The target was a DUF4375 domain-containing protein from Oscillospiraceae, possibly represented here by a single domain. Its binding site spanned a helix, several strands and adjoining loops, and combined aromatic side chains with polar and charged groups. The binder was a 93-residue helical minibinder.

Target sequence: MKRDLINTFIDCLISETLEDRREWHPLYQQTEETSKQNENLYYLLFECEYHKVMYDESYFLPFGNGFFYLIHEWSESGRDGTIFDGYNLYAQPDSKSKITLLLRDAPELYRLKNAILEKDKLPEDVESFITEFLEA

Starting binder: PSELERRVEALKHEAELLLTDLKLLHNEYNNVPDEVHELSIELAMKYHDMADAYENGTGTDEELEKYIAEIEALVEKLNKMYDEFVAEEAAKQ

A model of the two together, with the target as the first chain:
């Protein structure tokens, strides 16, 4: 039930992004305002030798009083040395709320990242050319 | 480096490792107690304040020693809470 909602949301998010109905911002636009007014985000983006955030491959989407965050991050556990390197999607209902992980390191997040960057879009003249070939 | 400088550097390293592990814990489990989350944020903010005061030379030795004591207490408490939570989760298997 909870998983079905998240899956539906992510599919919708990808579609709306591809259709230019959602405007994602580079993560670096957020960080100058985070420390005192959004402590949860400061903690999420905490960087050190053992945790790195790829700001140029990370984004946020304002919605209502809150945000969605698509974060590319790298971590090394001090307990067992396990490495994480990938994308995580987070939600924050408002700037004082706990940030909740919605989906961890899944193919859908790479599709979302590509949608944000418009990498799956073809130039209009190329799309028309291919369409003509297909006799659509 | 002074004795105070060595304590700050050692505590920075220890805090960084713990904060990283707490973040990974929150990503692995959706049932981490709210108190752990609240203390993790408190540790992150106190670490930031200590590091800022130390690196910019704006903190007195007394202020730095206060940060060290507070952060050491948080680190000890959070390590214990981390280990207890993981043990409890493992027992559910």
């Amino acid at each position: 039930m909870k998983r079905d909602l998240i899956n539906t949301f992510i599919d919708c998010l990808i579609s709306e992004t591809l259709e230019d109905r959602r405007e994602w911002h580079p993560l670096y636009q957020q960080t100058e305002e985070t420390s005192k007014q959004n402590e949860n985000l400061y903690y999420l983006l905490f960087e050190c030798e053992y945790h790195k955030v790829m700001y140029d491959e990370s984004y946020f989407l304002p919605f209502g009083n809150g945000f969605f965050y698509l974060i590319h991050e790298w971590s090394e556990s001090g307990r067992d040395g396990t490495i994480f390197d990938g994308y995580n999607l987070y939600a924050q209902p408002d700037s004082k709320s706990k940030i909740t992980l919605l989906l961890r390191d899944a193919p859908e997040l790479y599709r979302l990242k590509n949608a944000i960057l418009e990498k799956d879009k073809l130039p209009e003249d190329v799309e028309s050319f291919i369409t003509e070939f297909l006799e659509a | 480096p002074s004795e105070l400088e060595r304590r700050v550097e050692a505590l920075k390293h220890e805090a960084e490792l713990l904060l990283t592990d707490l973040k990974l814990l929150h990503n692995e489990y959706n049932n981490v107690p709210d108190e752990v989350h609240e203390l993790s944020i408190e540790l992150a903010m106190k670490y930031h304040d200590m590091a800022d005061a130390y690196e910019n030379g704006t903190g007195t030795d007394e202020e730095l020693e206060k940060y060290i004591a507070e952060i050491e207490a948080l680190v000890e408490k959070l390590n214990k809470m981390y280990d207890e939570f993981v043990a409890e989760e493992a027992a559910k298997q």

All structures and binding outcomes were predictions from a scored model of the interface, not measurements. Each design introduced substitutions into the current lead, initially the starting binder, and was compared with it.

## Met45→Leu

Met45, in the binder's second helix, lay against target Glu39 and Tyr42. With leucine, predicted binding was unchanged, and the lead was retained. Both contacts persisted, suggesting that either hydrophobic side chain could cover this patch.

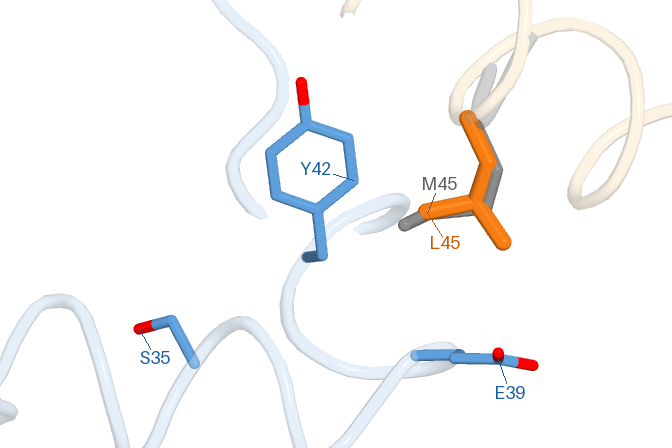
Met45→Leu beside target Glu39 and Tyr42, with the old side chain gray, the new one orange and target residues blue. Only one of the repeated predictions is pictured each time, with dashes for its possible hydrogen bonds; the text goes by what most predictions agree on, which may be fewer bonds.

## Lys23→Ile

In the first helix, binder Lys23 formed a salt bridge with target Glu73, touched His51 and hydrogen-bonded to Tyr90 and, through its own backbone, Tyr43. Isoleucine was predicted to be tolerated. It lost the side-chain polar bonds but added packing against target Tyr43 and Phe46, which may have compensated.

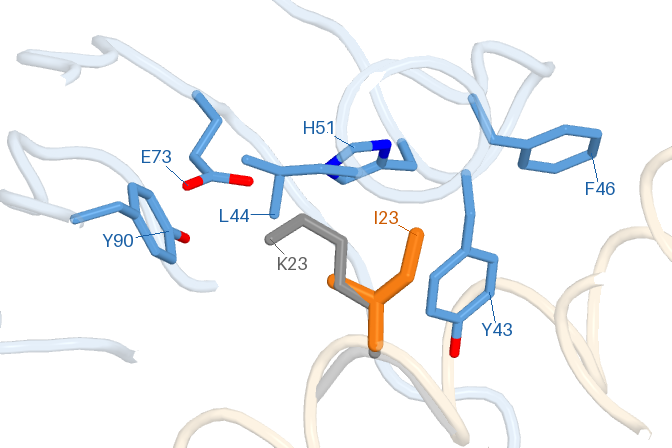
Lys23→Ile among target Tyr43, Phe46, His51, Glu73 and Tyr90.

## Glu16→Gln and Asn79→Gly

Binder Glu16, in the first helix, touched target Cys48, while Asn79, in the third, hydrogen-bonded to target Arg79. The pair left the score essentially level. Gln16 also reached target Tyr50, and Gly79 made no lasting contact, so neither the acid nor that hydrogen bond appeared essential.

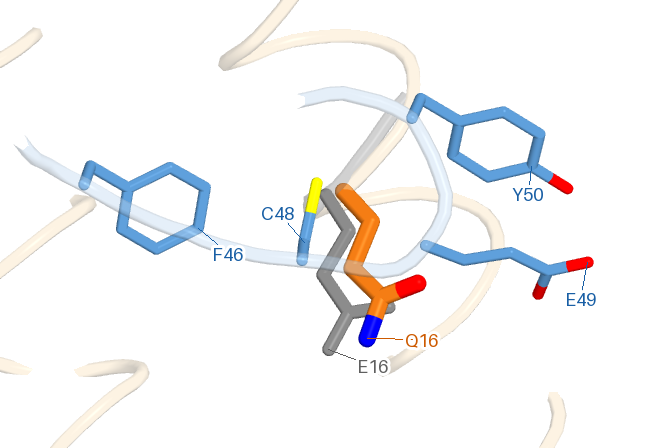
Glu16→Gln near target Cys48 and Tyr50.

## His37→Asn

Binder His37, in the second helix, hydrogen-bonded to target Asn40 and rested against Lys98. By the model, the asparagine design was about as likely to bind. Its amide reproduced both interactions, apparently standing in for the polar ring.

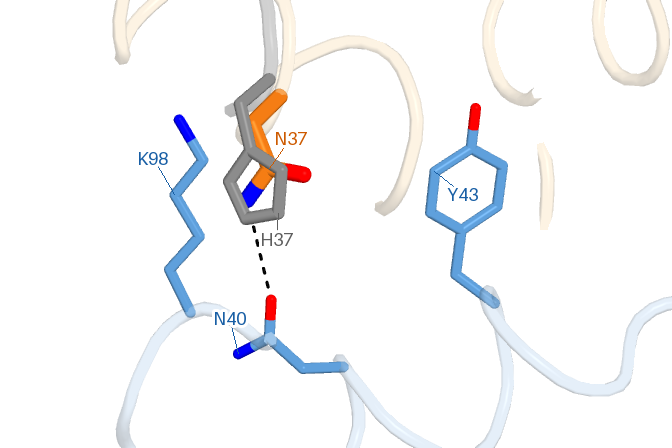
His37→Asn near target Asn40 and Lys98.

## His37→Ser

Serine was next to replace the histidine that contacted target Asn40 and Lys98. Predicted binding was again unchanged. The short side chain held neither contact, implying that histidine had contributed little net benefit.

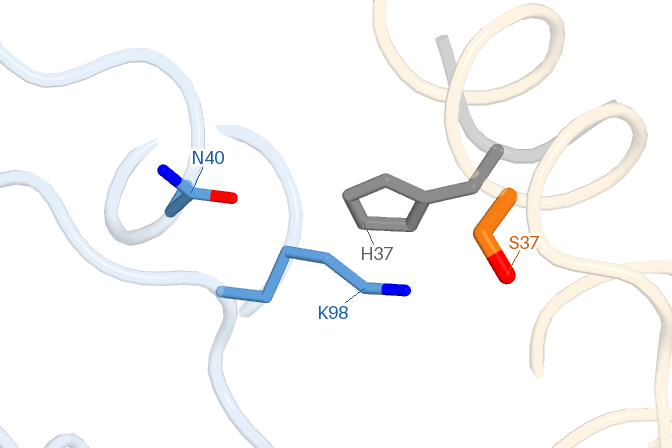
His37→Ser with target Asn40 and Lys98.

## Asp21→Leu and Ala44→Pro

Binder Asp21, in the first helix, hydrogen-bonded to target Ser77 and the backbone of Gly78 and Arg79. Binder Ala44, in the second, only grazed target Tyr42 and Tyr43. This design was expected to be a much weaker binder and was discarded. Leu21 touched target Ser77 and Arg79 but could not accept their hydrogen bonds, and Pro44 made no stable contact. The lost bonds, distortion of the helix by proline, or both could have been responsible.

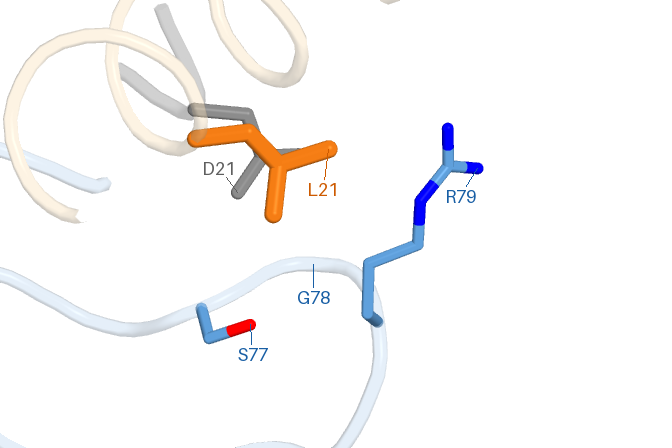
Asp21→Leu beside target Ser77, Gly78 and Arg79.

## Glu16→Phe and Thr20→Val

These first-helix binder residues contacted target Cys48 and Tyr50, respectively. Predicted binding was reduced. Both replacements kept those contacts and reached target Phe46, but binder Asn27 lost its hydrogen bond to target Tyr90, and binder Leu24 left target Ser75. The added hydrophobic packing may have shifted the helix, although neither substitution could be singled out.

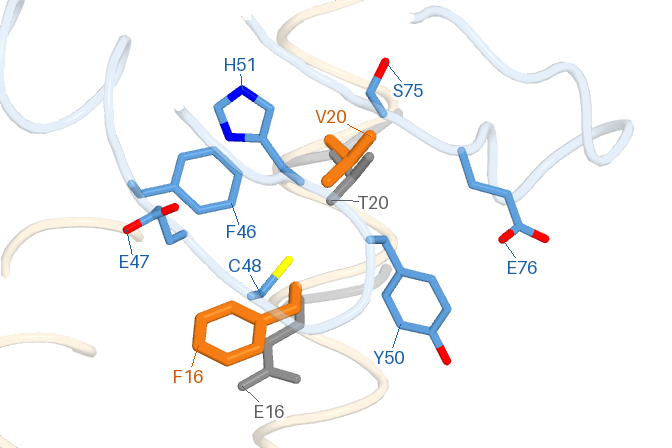
Glu16→Phe and Thr20→Val near target Phe46, Cys48 and Tyr50.

## Leu24→Tyr and Asn79→Gly

Binder Leu24, in the first helix, sat against target Ser75 and Ser77, and binder Asn79 bonded to target Arg79. The design was far inferior by the score. Tyr24 added hydrogen bonds to target Ser75, but Gly79 lost its contact and binder Asn27 no longer bonded to target Tyr90. Because Gly79 had been tolerated in another pairing, crowding by the tyrosine ring was the likelier cause.

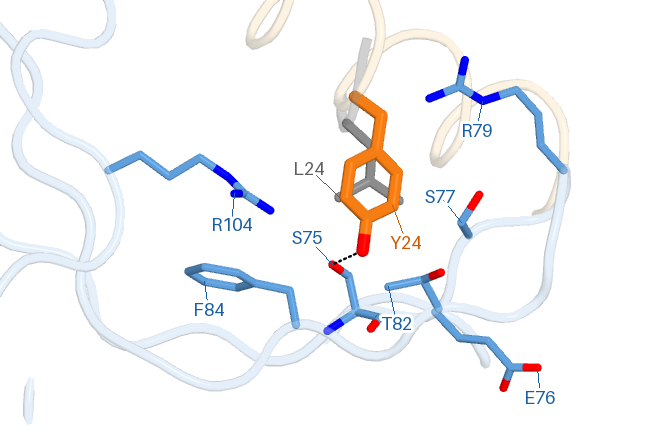
Leu24→Tyr near target Ser75, Ser77 and Phe84.

## Asp21→Lys and Asp83→Ser

Binder Asp21 bonded to the target's Ser77–Arg79 segment, and Asp83, in the third helix, formed a salt bridge with target Arg79. The pair was predicted to be damaging. Lys21 merely touched target Gly78, and Ser83 had no consistent partner. Removing two acids and adding a positive charge near an arginine was plausibly unfavorable, even though binder Glu28 took up a salt bridge with it.

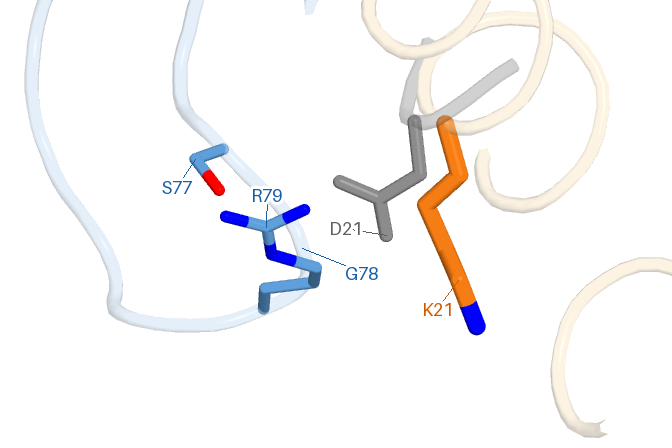
Asp21→Lys beside target Ser77, Gly78 and Arg79.

## Glu16→Asp and Ser40→Asp

Binder Glu16 touched target Cys48, and binder Ser40, in the second helix, touched target Tyr43. The score was comparable, so the starting binder remained the lead. Asp16 added contact with target Tyr50 and Asp40 hydrogen-bonded to target Tyr43, perhaps only repaying the cost of removing water from a carboxylate.

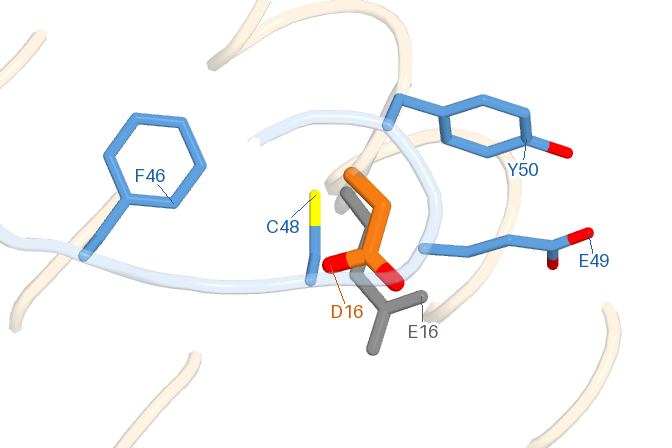
Glu16→Asp near target Cys48 and Tyr50.

## His37→Tyr

Tyrosine replaced binder His37, the partner of target Asn40 and Lys98. Predicted binding was improved, and this design became the current lead. Tyr37 preserved both contacts, packed against target Tyr43 and hydrogen-bonded to the backbone of Ile99. Its long, hydroxyl-tipped ring probably bridged the target's helix and loop in a way that histidine, asparagine and serine could not.

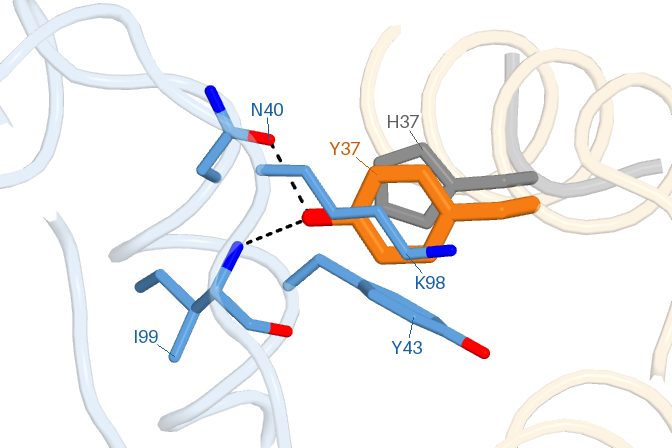
His37→Tyr among target Asn40, Tyr43, Lys98 and Ile99.

## Ala44→Met

In the new lead, binder Ala44 lay against target Tyr42 and Tyr43. Methionine was predicted to be tolerated but was not adopted. It extended to target Phe46, while binder Glu16 and Leu19 lost contact with target Phe46 and Tyr43, respectively. Packing may thus have been redistributed without net gain.

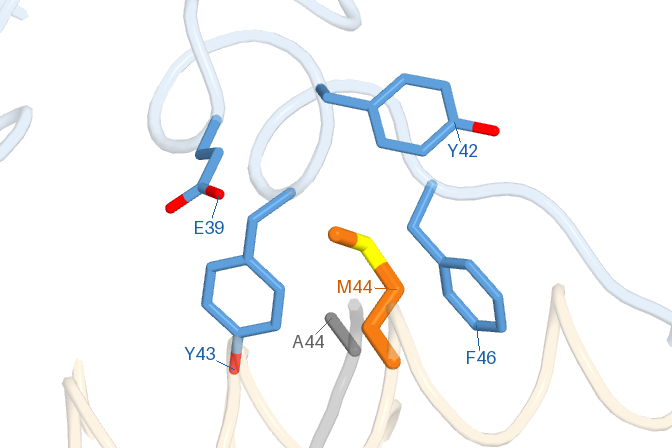
Ala44→Met near target Tyr42, Tyr43 and Phe46.

## His13→Lys

Binder His13, in the first helix, both packed against and hydrogen-bonded to target Tyr50. The lysine design was about equally likely to bind, by the model. Only the packing survived, suggesting that the hydrogen bond mattered little.

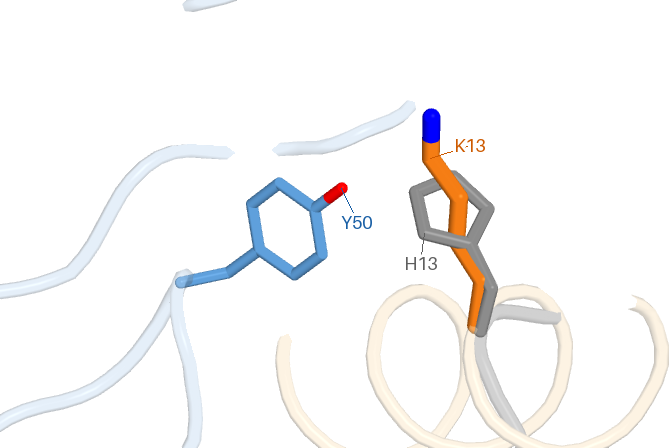
His13→Lys beside target Tyr50.

## Leu24→Val and Tyr37→Arg

Binder Leu24 covered target Ser75 and Ser77, while binder Tyr37 engaged target Asn40, Tyr43, Lys98 and Ile99. The design was expected to be a weaker binder. Val24 scarcely reached target Ser75, and Arg37 kept only Asn40 and Lys98, the latter a like charge. Either loss of contact could have explained the decline.

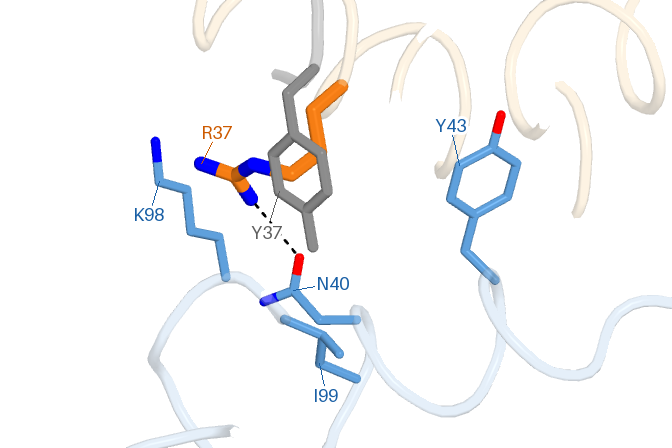
Tyr37→Arg among target Asn40, Tyr43, Lys98 and Ile99.

## Lys23→Tyr

In the current lead, binder Lys23 contacted target Tyr43 and His51 and bonded to the backbone of Leu44. Tyrosine was predicted to be severely damaging. It formed hydrogen bonds to target Glu73, Asn88 and Tyr90, but binder Asn27 lost its own bond to Tyr90. Since lysine and isoleucine had both been accommodated, the rigid ring was probably too bulky, whatever bonds it added.

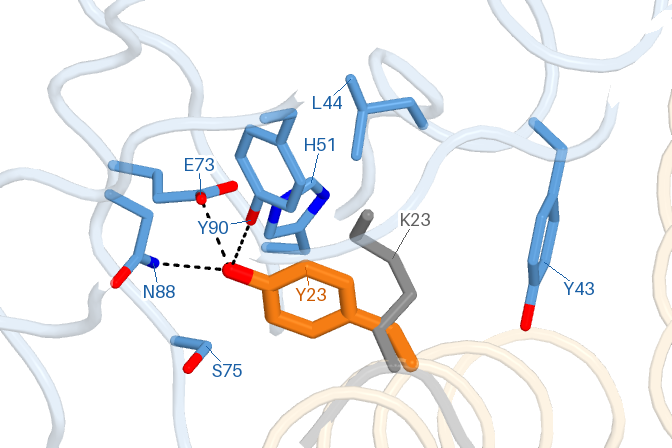
Lys23→Tyr near target His51, Glu73, Asn88 and Tyr90.

## Leu17→Glu

Binder Leu17, in the first helix, rested on target Tyr50. Glutamate left predicted binding unchanged. It maintained that contact and reached target Gly78, possibly packing through its methylene groups while its charge remained in solvent.

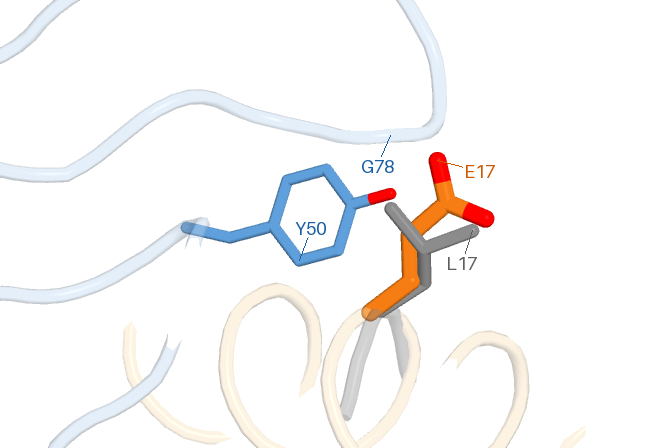
Leu17→Glu with target Tyr50 and Gly78.

## Glu16→Ala and Leu24→Met

Binder Glu16 touched target Phe46 and Cys48, and binder Leu24 touched target Ser75 and Ser77. The design was neither superior nor inferior by the score. Both replacements retained these partners, suggesting that position 16 needed little side chain and that flexible methionine could fill leucine's space.

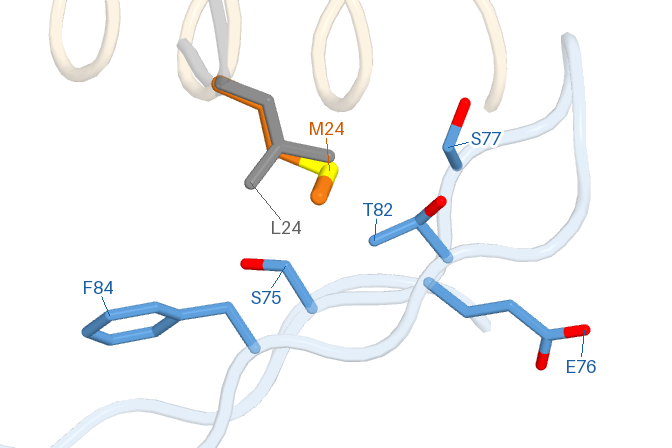
Leu24→Met beside target Ser75 and Ser77.

## His48→Met

Binder His48, in the second helix, lay against target Tyr42 and hydrogen-bonded to it. The substitution was predicted to be tolerated, and the lead stood. Methionine kept the packing alone, which was apparently sufficient.

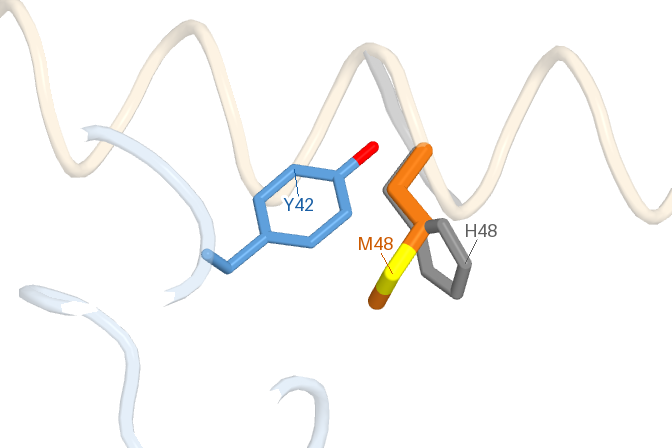
His48→Met beside target Tyr42.

## His26→Gln and Ala44→Met

Binder His26, in the first helix, made only marginal contact with target Tyr43, and binder Ala44 touched target Tyr42 and Tyr43. The design was superior by the score and became the current lead. Gln26 hydrogen-bonded to target Tyr43, while Met44 again reached target Phe46. Methionine alone had made no difference on the same lead, which pointed to the flexible glutamine amide, acting either independently or together with Met44.

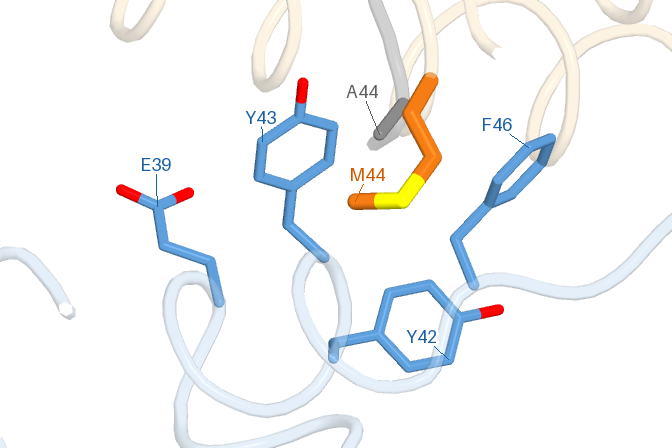
Ala44→Met with target Tyr42, Tyr43 and Phe46.

## What the predictions favored

The best design carried His26→Gln, His37→Tyr and Ala44→Met. It had a confidently modelled interface and was expected to be a much stronger binder than the starting sequence.

Final binder: PSELERRVEALKHEAELLLTDLKLLQNEYNNVPDEVYELSIELMMKYHDMADAYENGTGTDEELEKYIAEIEALVEKLNKMYDEFVAEEAAKQ

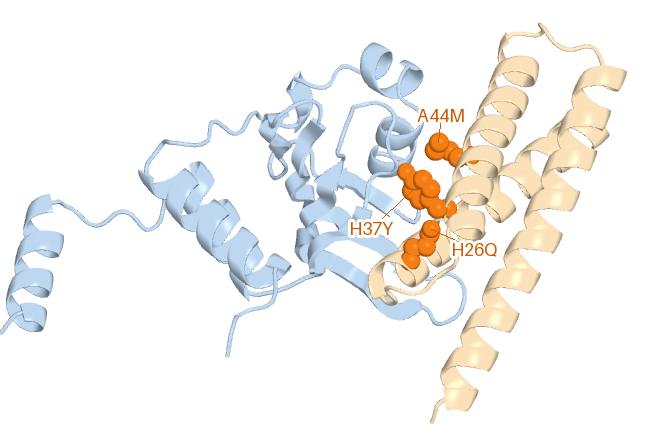
The final complex, with the target pale blue, the binder pale orange and side chains differing from the start as orange spheres.

The predictions favored a binder that surrounded target Tyr43, with tyrosine at position 37 also reaching the target's Ile99 backbone, and glutamine at 26 supplying a hydrogen bond. Methionine at 44 fitted the neighboring aromatic patch but showed no benefit alone. The best design also kept Asp21 and Asp83 around target Arg79, a medium-sized hydrophobic residue at 24, and the bond from Asn27 to target Tyr90, although their separate contributions were not isolated. Binder positions 13, 17, 45 and 48 accepted replacements that preserved packing, and position 16 accepted several non-aromatic residues.

The predictions argued against tyrosine at binder position 23 and, from paired substitutions only, against tyrosine or valine at 24, leucine or lysine at 21, arginine at 37, proline at 44, and Phe16 with Val20. Added contacts appeared useful only where the side chain fitted without unseating its neighbors.